Antibody Fv mutants against a Rhodopirellula europaea cytoskeleton assembly control protein

The starting design was an antibody Fv that met its target mainly through CDR-L3 and CDR-H2. The target was a cytoskeleton assembly control protein from Rhodopirellula europaea, possibly just one domain of it. All structures were computed, and so was every verdict on whether a mutant bound better, worse or as before; nothing was measured.

Target sequence: MTEKKVAKSVDVLDSTKTRTWIDNTGNWGTDGRLVEVRENEIQILKTNGRTCTVPMERLSEADRAYVDSIRAQVSELLFAMASVD

Starting design: VH: DVQLQESGPSLVKPSQTLSLTCSVTGDSITTNTWSWIRKFPGNRLEYMGYVGQKGSTGYNPSLKSRISITRDTSKNQYYLDLNSVTTEDTATYYCANGQGIYWGQGTLVTVSA VL: DIVLTQSPATLSVTPGNSVSLSCRASQSVRGFLHWYQQKSHESPRLLIKFTDELESGIPSRFSGSGSGTDFTLSINSVETEDFGMYFCQQSFDEHPTFGGGTKLEIK

Structure prediction before any mutation:
Amino acid sequence: MTEKKVAKSVDVLDSTKTRTWIDNTGNWGTDGRLVEVRENEIQILKTNGRTCTVPMERLSEADRAYVDSIRAQVSELLFAMASVD
Amino acid sequence: DVQLQESGPSLVKPSQTLSLTCSVTGDSITTNTWSWIRKFPGNRLEYMGYVGQKGSTGYNPSLKSRISITRDTSKNQYYLDLNSVTTEDTATYYCANGQGIYWGQGTLVTVSA
Amino acid sequence: DIVLTQSPATLSVTPGNSVSLSCRASQSVRGFLHWYQQKSHESPRLLIKFTDELESGIPSRFSGSGSGTDFTLSINSVETEDFGMYFCQQSFDEHPTFGGGTKLEIK
């Protein structure tokens, strides 16, 4: 991978914006930014500086769509890097 | 109409596992998040944890090493297991839906030698 | 944990008078603040959700206000059935927390 492509891949998760996260019941929320996507859960860096882990199925539809959009951005960049090789 | 009812033993010995059942009628447990809450002597309420629509769980960090919440969708029930209890776990235990609209009647569990 | 501090601990009132109950949060809860009533030998009953939204079936003499860290439950013209415990609860964090409660009792 070139230095520019690696830097762009890292920037996607490092440049996520703080947002309000709402669960699938609408009753629970927190403020933070997405910092990691795992198979069945995500990590949110809360505005108080601590991280929390949220199960993927607990996310509201809007928050799940947001996570999927970030995952797609990372995947597209990695695919482009592999194709250059 | 949605109704919840707790059941289980009213007396548990220290070091044993406290096991409770919440029976839900009027809705499927797969359509919501379902919680356990307890009320200590002296009117202090503590959120214990939940089970979600597809079976994921989340627990109060103070209980995470001792608590397990499970469910049986065919019986429309969900369960609380609290391991290694002490007298400090004496409380009235409630089940409730995720929005806090529907609550069971509560069941007093005493932990005593 | 987000600590919710309710005051006063006990509030004595003559039926027909109005009261306000305070709940302060240790950090902002972004309006995710709810109020419950609990009478002796009963389960908690949701009164107000999201700061100021009256739950279905709750009398209009109950109302909520506030923002961020400072919240108020108001009862206009207290009735005898209103005596009991009142708890605030936040749902803006990894897990909910409850306030210590205010006991509303007859003067």

Numbering is sequential along each chain rather than by an antibody scheme. Binder residues carry HC or LC for the heavy or light chain, and residues without a prefix belong to the target.

CDR-L3 lay along the loop and strand from N27 to D31, making backbone hydrogen bonds with G29, while LC D93 and LC E94 formed salt bridges with K46. LC R30 paired with D31, and LC F32 and LC F50 rested against N27. CDR-H2 met P55 and the helical residues E57 and R58. Each mutant was built on, and compared with, the best design so far, called the parent sequence.

LC F92Y/D93E altered a phenylalanine that covered G29, T30 and D31, and an aspartate that hydrogen-bonded to W28 and G29 and paired with K46. The mutant was expected to reduce affinity sharply. No reliable binding mode emerged. Both mutations were conservative, so this stretch may have had little room for longer side chains.

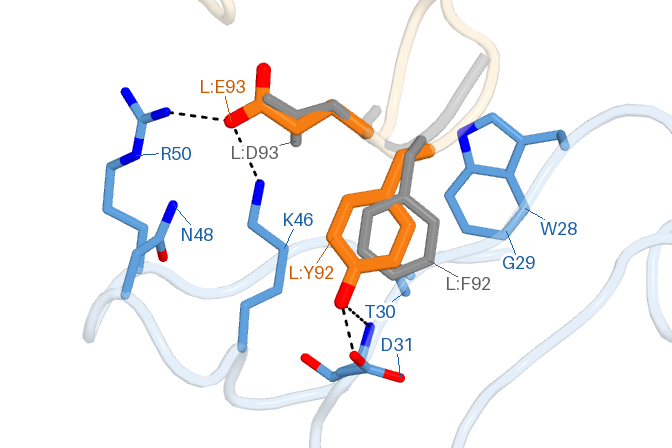
LC F92Y/D93E beside target W28, G29, T30, D31 and K46, with old side chains gray, new ones orange and target residues blue. These views use one predicted model apiece and draw its polar contacts as dashes; the text follows the consensus of the predictions, so the two can differ.

LC S91D/F92I replaced the same phenylalanine and a serine that hydrogen-bonded to the backbone of N27 and G29. A large drop in affinity was expected, and the complex could not be modelled with confidence. Aspartate cannot donate a side-chain hydrogen bond as serine does, and isoleucine lacks a flat ring; either could have mattered.

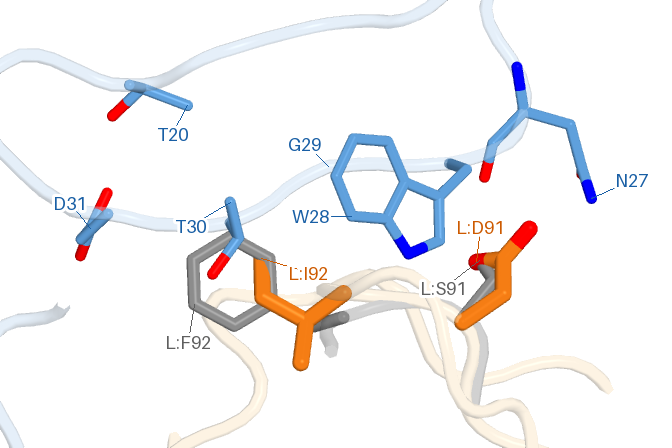
LC S91D/F92I laid onto the earlier design's pose, near target N27, G29, T30 and D31.

LC S91G/E94T/H95Y changed that serine, the glutamate lying against K46 and C52, and a histidine that grazed W28. This was expected to reduce affinity. The pose was uncertain, though removing both a hydroxyl and a charge that engaged the target was a plausible cause.

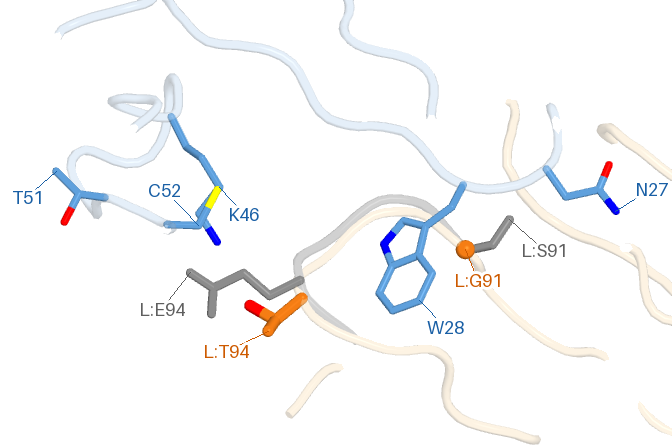
LC S91G and LC E94T with target N27, W28, K46 and C52.

HC S56A/LC S91T paired the LC serine with an HC serine that sat against P55 and hydrogen-bonded to E57. The pair was expected to enhance affinity and became the parent sequence. HC A56 lost its side-chain hydrogen bond but kept the packing and backbone bond. LC T91 preserved the serine's bonds and added contact with W28. Slightly more nonpolar contact may have helped at either site.

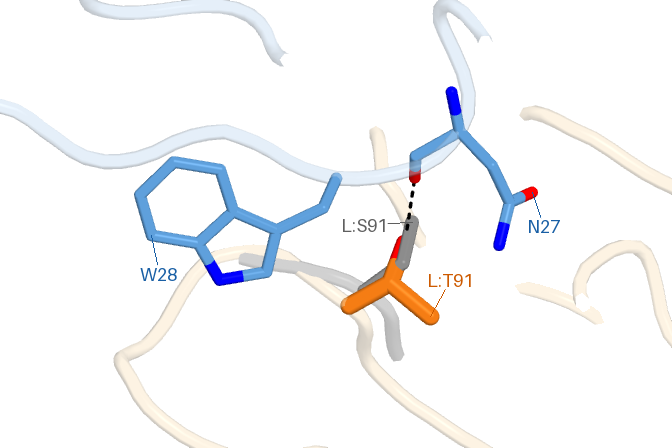
LC S91T next to target N27 and W28.

In HC G52L/Q99D, the glycine had only brushed E57, and the glutamine T25 and N27. Enhanced affinity was expected, and both mutations were carried forward. HC L52 settled against E57 and R58, while HC D99 stayed peripheral. The bond from HC G98 to N27 and the contact of LC F32 with G29 disappeared. Leucine probably filled space beside the aliphatic parts of the charged side chains, although it was not tested alone.

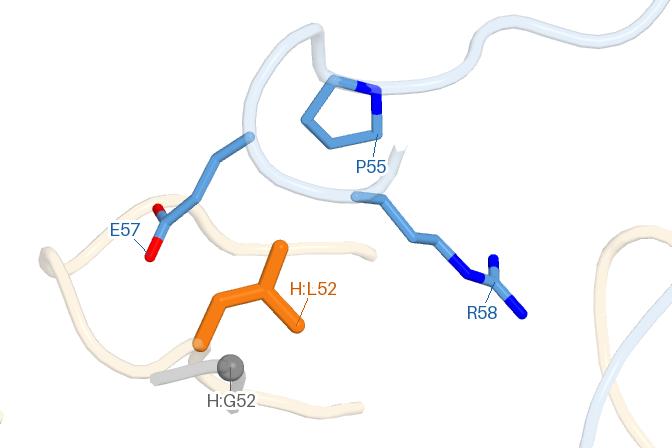
HC G52L with target P55, E57 and R58.

HC Q53K/D99Q changed a glutamine with a backbone hydrogen bond to E57 and reverted the aspartate near N27. Affinity was expected to fall steeply. HC K53 made only slight contact with E57, and HC Q99 remained marginal. The lost bond or the added net positive charge may have contributed.

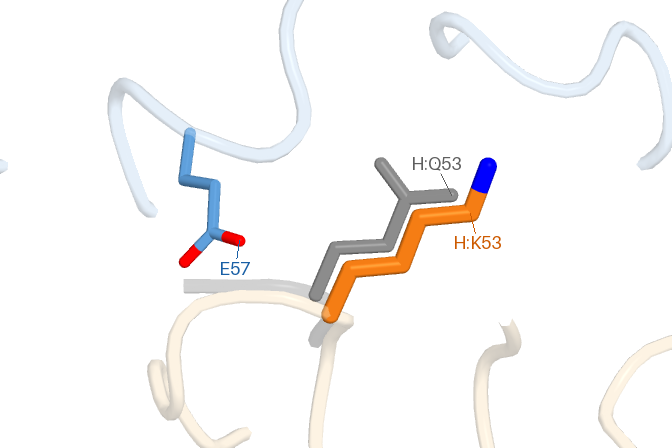
HC Q53K beside target E57.

HC G100L/LC E94D involved a glycine with no stable target contact and a glutamate that, in this parent sequence, touched C52 and made a backbone hydrogen bond with R58. The mutant was expected to enhance affinity and took over as the parent sequence. LC D94 kept those contacts and restored the salt bridge to K46, and HC D99 gained a hydrogen bond to N27. HC L100 still made no lasting contact, so any effect it had was probably indirect, perhaps through the shape of CDR-H3.

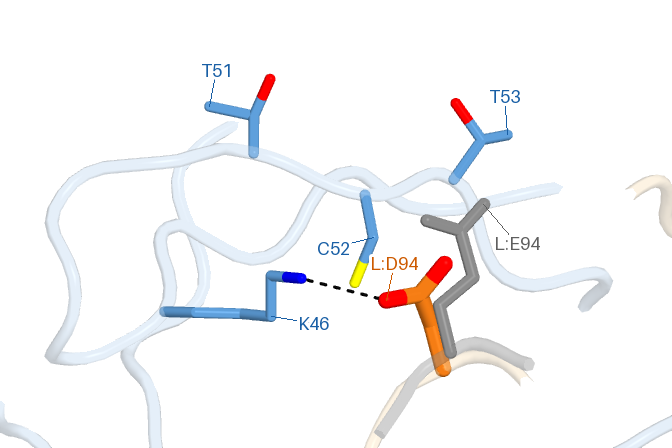
LC E94D with target K46 and C52.

HC Q53K/LC D93G altered the glutamine bonded to E57 and the aspartate bonded to G29 and K46. A much lower affinity was expected. HC K53 kept the backbone bond, but LC G93 only skimmed the target, and LC D94 lost its bond to R58. New contacts from LC F32, LC F92 and LC D94 apparently did not compensate for a loosened CDR-L3.

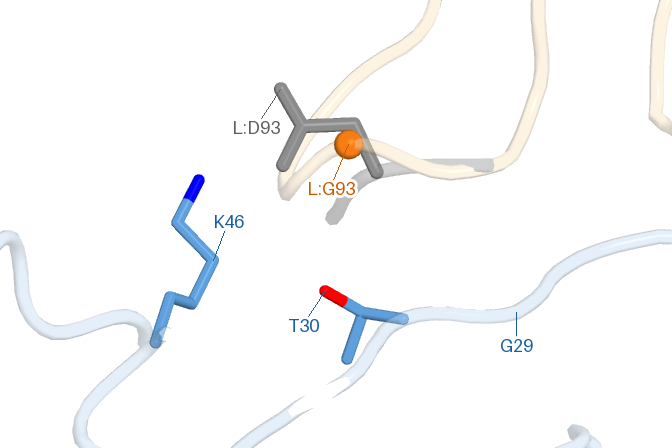
LC D93G near target G29, T30 and K46.

HC L52M/G98R replaced the leucine then lying across P55, E57 and R58, and a glycine at the edge of W28. This was expected to reduce affinity greatly. HC M52 no longer reached P55, and HC R98 leaned on T25. These modest shifts explained little, though arginine may have strained a loop that suited glycine.

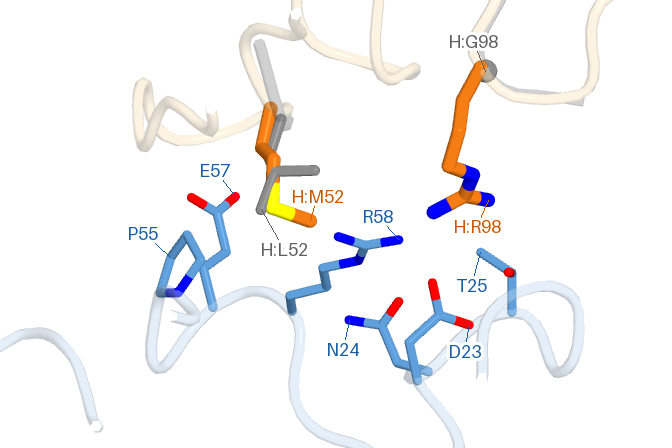
HC L52M/G98R with target T25, P55, E57 and R58.

HC T33D/LC T51A/LC D93G changed two threonines without stable target contacts, along with the aspartate that held G29 and K46. Affinity was expected to stay about the same, and the parent sequence was retained. LC G93 made a backbone bond with W28, LC F92 bonded to T30, LC F32 regained G29, and HC D33 grazed T25. HC Y47 and HC Y50 lost contact with W28, and HC D99 lost its bond to N27. The LC D93 salt bridge thus seemed dispensable in some settings, so LC D93G alone might not explain the earlier drop.

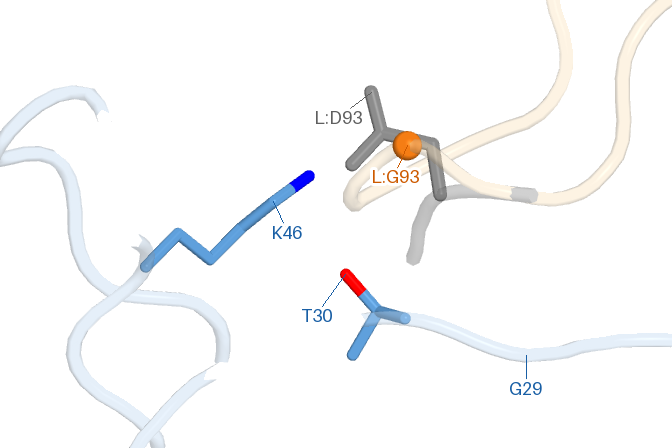
LC D93G with target G29, T30 and K46.

LC T91S/D94E reverted the threonine touching N27, W28 and G29 and the aspartate touching K46, C52 and R58. It was expected to leave affinity essentially unchanged and was not adopted. The polar contacts of both positions survived, although LC S91 lost W28 and HC Y50 traded W28 for P55. Either small hydroxyl residue and either acid seemed acceptable, hinting that the accompanying HC mutations had contributed to the earlier gains.

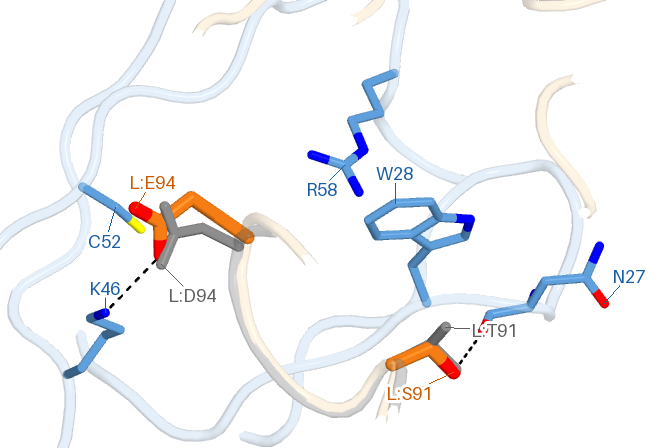
LC T91S/D94E beside target N27, W28, K46, C52 and R58.

HC L52V/T57H/LC R30G changed the leucine over P55, E57 and R58, a threonine just reaching P55, and an arginine bonded to T20 and D31. The expected result was a severe loss of affinity. No dependable pose was found. Glycine could not replace the salt bridge, and valine offered less reach than leucine, but their effects could not be separated.

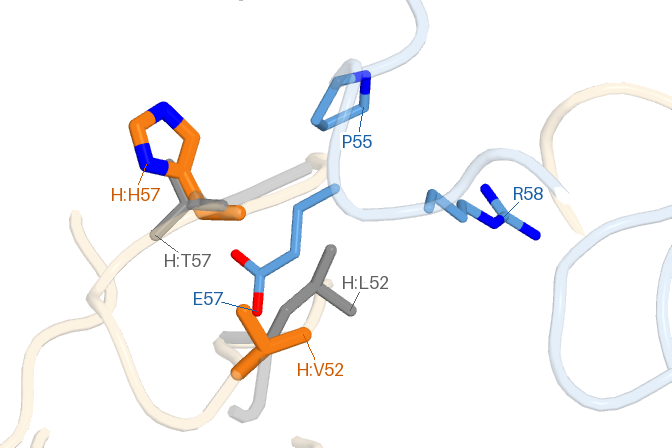
HC L52V/T57H laid onto the earlier design's pose, near target P55, E57 and R58.

LC T91S/H95G combined the threonine against N27, W28 and G29 with the histidine that lightly touched W28. Affinity was expected to drop substantially. LC S91 kept all the threonine's contacts, but LC G95 made none that lasted, and LC D94 lost its bond to R58. Since serine had been tolerated before, the glycine was the likelier cause, perhaps because the histidine supported the loop's shape.

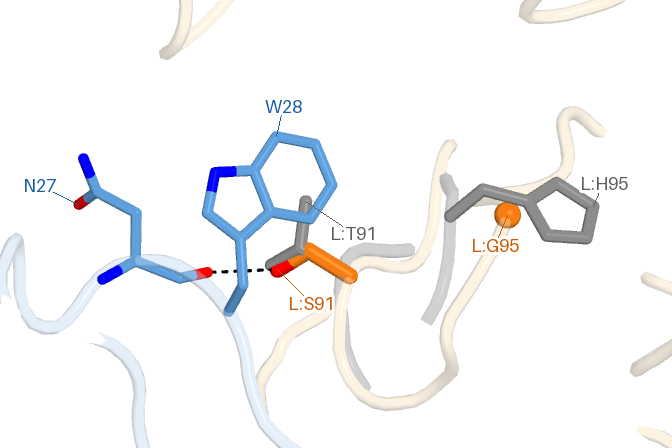
LC T91S/H95G with target N27 and W28.

LC F50I/D93P/H95Y replaced the ring resting on N27, the aspartate bonded to G29 and K46, and the same histidine. It was expected to reduce affinity by a wide margin, and its placement was unreliable. Proline lacks a backbone NH and restricts loop geometry, which may have disturbed the pairing with G29.

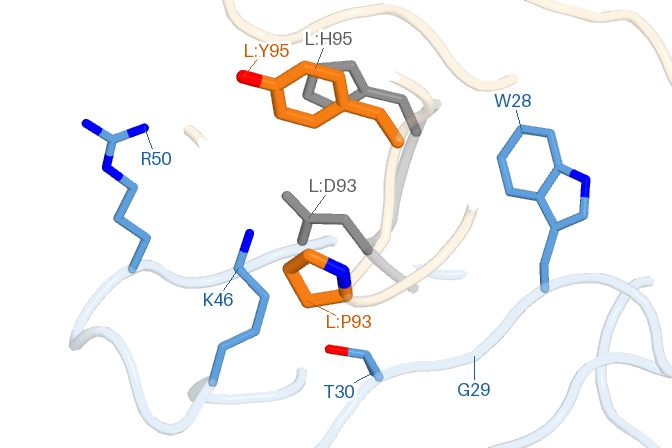
LC D93P/H95Y near target W28, G29, T30 and K46.

HC A56R/LC D94T altered the alanine tucked against P55 and E57 and the aspartate engaging K46, C52 and R58. Far weaker binding was expected. Without a trustworthy pose, the cause was unclear: arginine may have been too bulky, and threonine could not form the salt bridge.

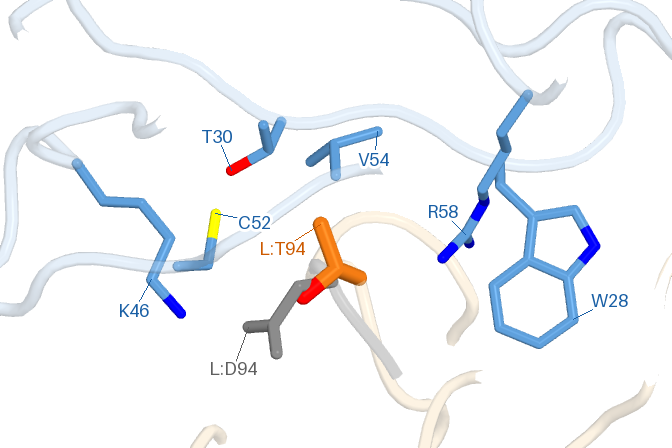
LC D94T with target K46, C52 and R58.

HC G55R/LC R30K/LC D93S changed a glycine on the fringe of E57, the arginine bonded to T20 and D31, and the aspartate bonded to G29 and K46. A major reduction in affinity was expected here. The model gave no settled arrangement. Replacing a loop glycine or weakening the charged pairs could each have contributed.

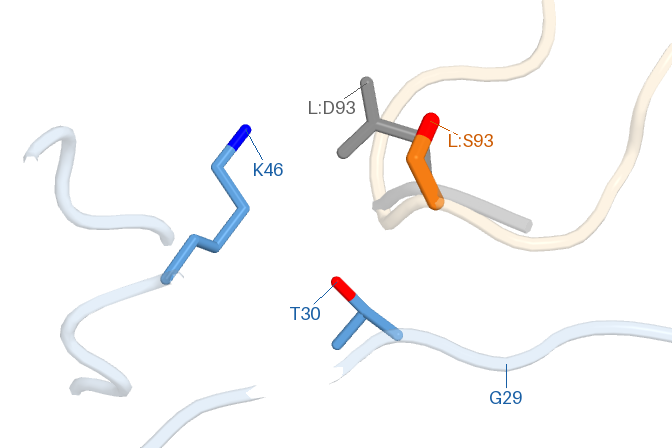
LC D93S laid onto the earlier design's pose, beside target G29, T30 and K46.

HC Q53K/LC G31N/LC E53Q changed the glutamine with a backbone bond to E57 and two LC residues lacking stable target contacts. This combination was expected to enhance affinity and became the parent sequence. HC K53 kept the bond, and neither new LC residue engaged the target, so the contacts did not explain the gain. The lysine had also appeared in two poor mutants, suggesting that its value depended on its partners.

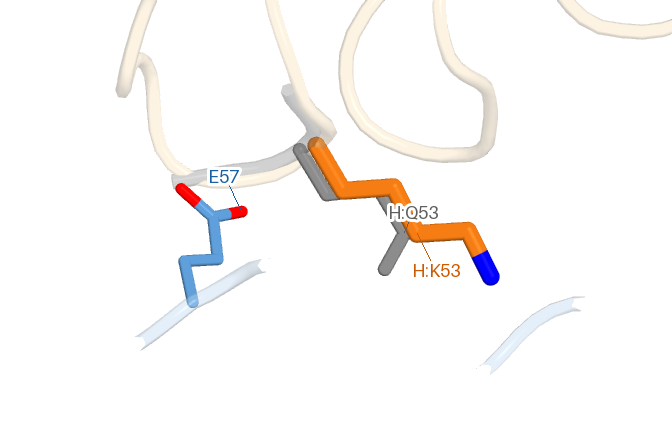
HC Q53K next to target E57.

HC Y50F/LC D94M replaced a tyrosine that lay against W28 and R58 and hydrogen-bonded to R58, and the aspartate paired with K46. The mutant was expected to reduce affinity and was set aside. HC F50 kept the packing and reached P55. LC M94 touched W21, G29, T30 and C52 and bonded to the G29 backbone, while LC Q27 bonded to N48 and LC D93 lay against K46. The hydrogen bonds to R58 and the LC D94 salt bridge were gone, and the extra contacts apparently did not repay them.

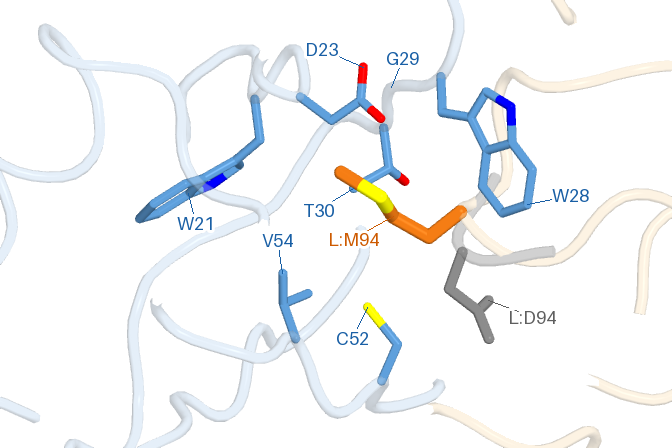
LC D94M with target W21, G29, T30 and C52.

The best design overall carried HC G52L/Q53K/S56A/Q99D/G100L and LC G31N/E53Q/S91T/E94D. It was expected to bind far more strongly than the starting design, and its interface was modelled with confidence.

Final design: VH: DVQLQESGPSLVKPSQTLSLTCSVTGDSITTNTWSWIRKFPGNRLEYMGYVLKKGATGYNPSLKSRISITRDTSKNQYYLDLNSVTTEDTATYYCANGDLIYWGQGTLVTVSA VL: DIVLTQSPATLSVTPGNSVSLSCRASQSVRNFLHWYQQKSHESPRLLIKFTDQLESGIPSRFSGSGSGTDFTLSINSVETEDFGMYFCQQTFDDHPTFGGGTKLEIK

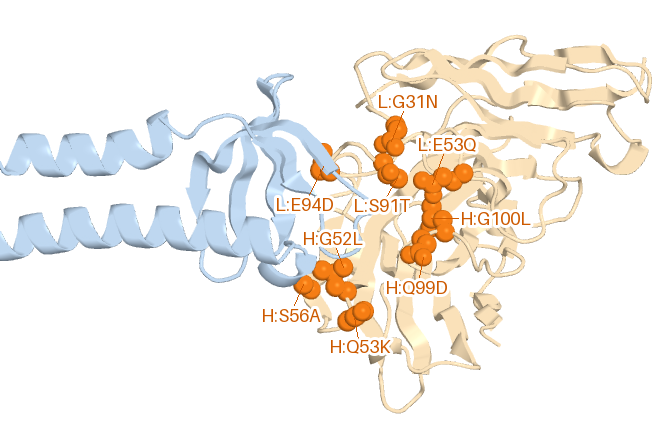
The whole final complex, with the target pale blue, the binder pale orange and side chains that differ from the start as orange spheres.

Overall, the predictions favored a CDR-L3 that kept its backbone pairing with G29, with threonine or serine at LC 91, phenylalanine at LC 92 and an acid at LC 94 facing K46. Aspartate at LC 93 was the safest choice, though glycine was tolerated once. The best design also kept LC R30 opposite D31 and surrounded N27 and W28 with the rings of LC F32, LC F50, LC P96, HC Y47 and HC Y50. At P55, E57 and R58, the predictions favored leucine at HC 52, a small residue at HC 56, the hydroxyl of HC Y50 and intact backbone bonds from CDR-H2.

They disfavored replacing LC F92 or LC H95, removing the charge at LC 94, placing proline at LC 93, and putting arginine at HC 55, HC 56 or HC 98. Every mutant changed several residues, so these preferences were inferred from combinations.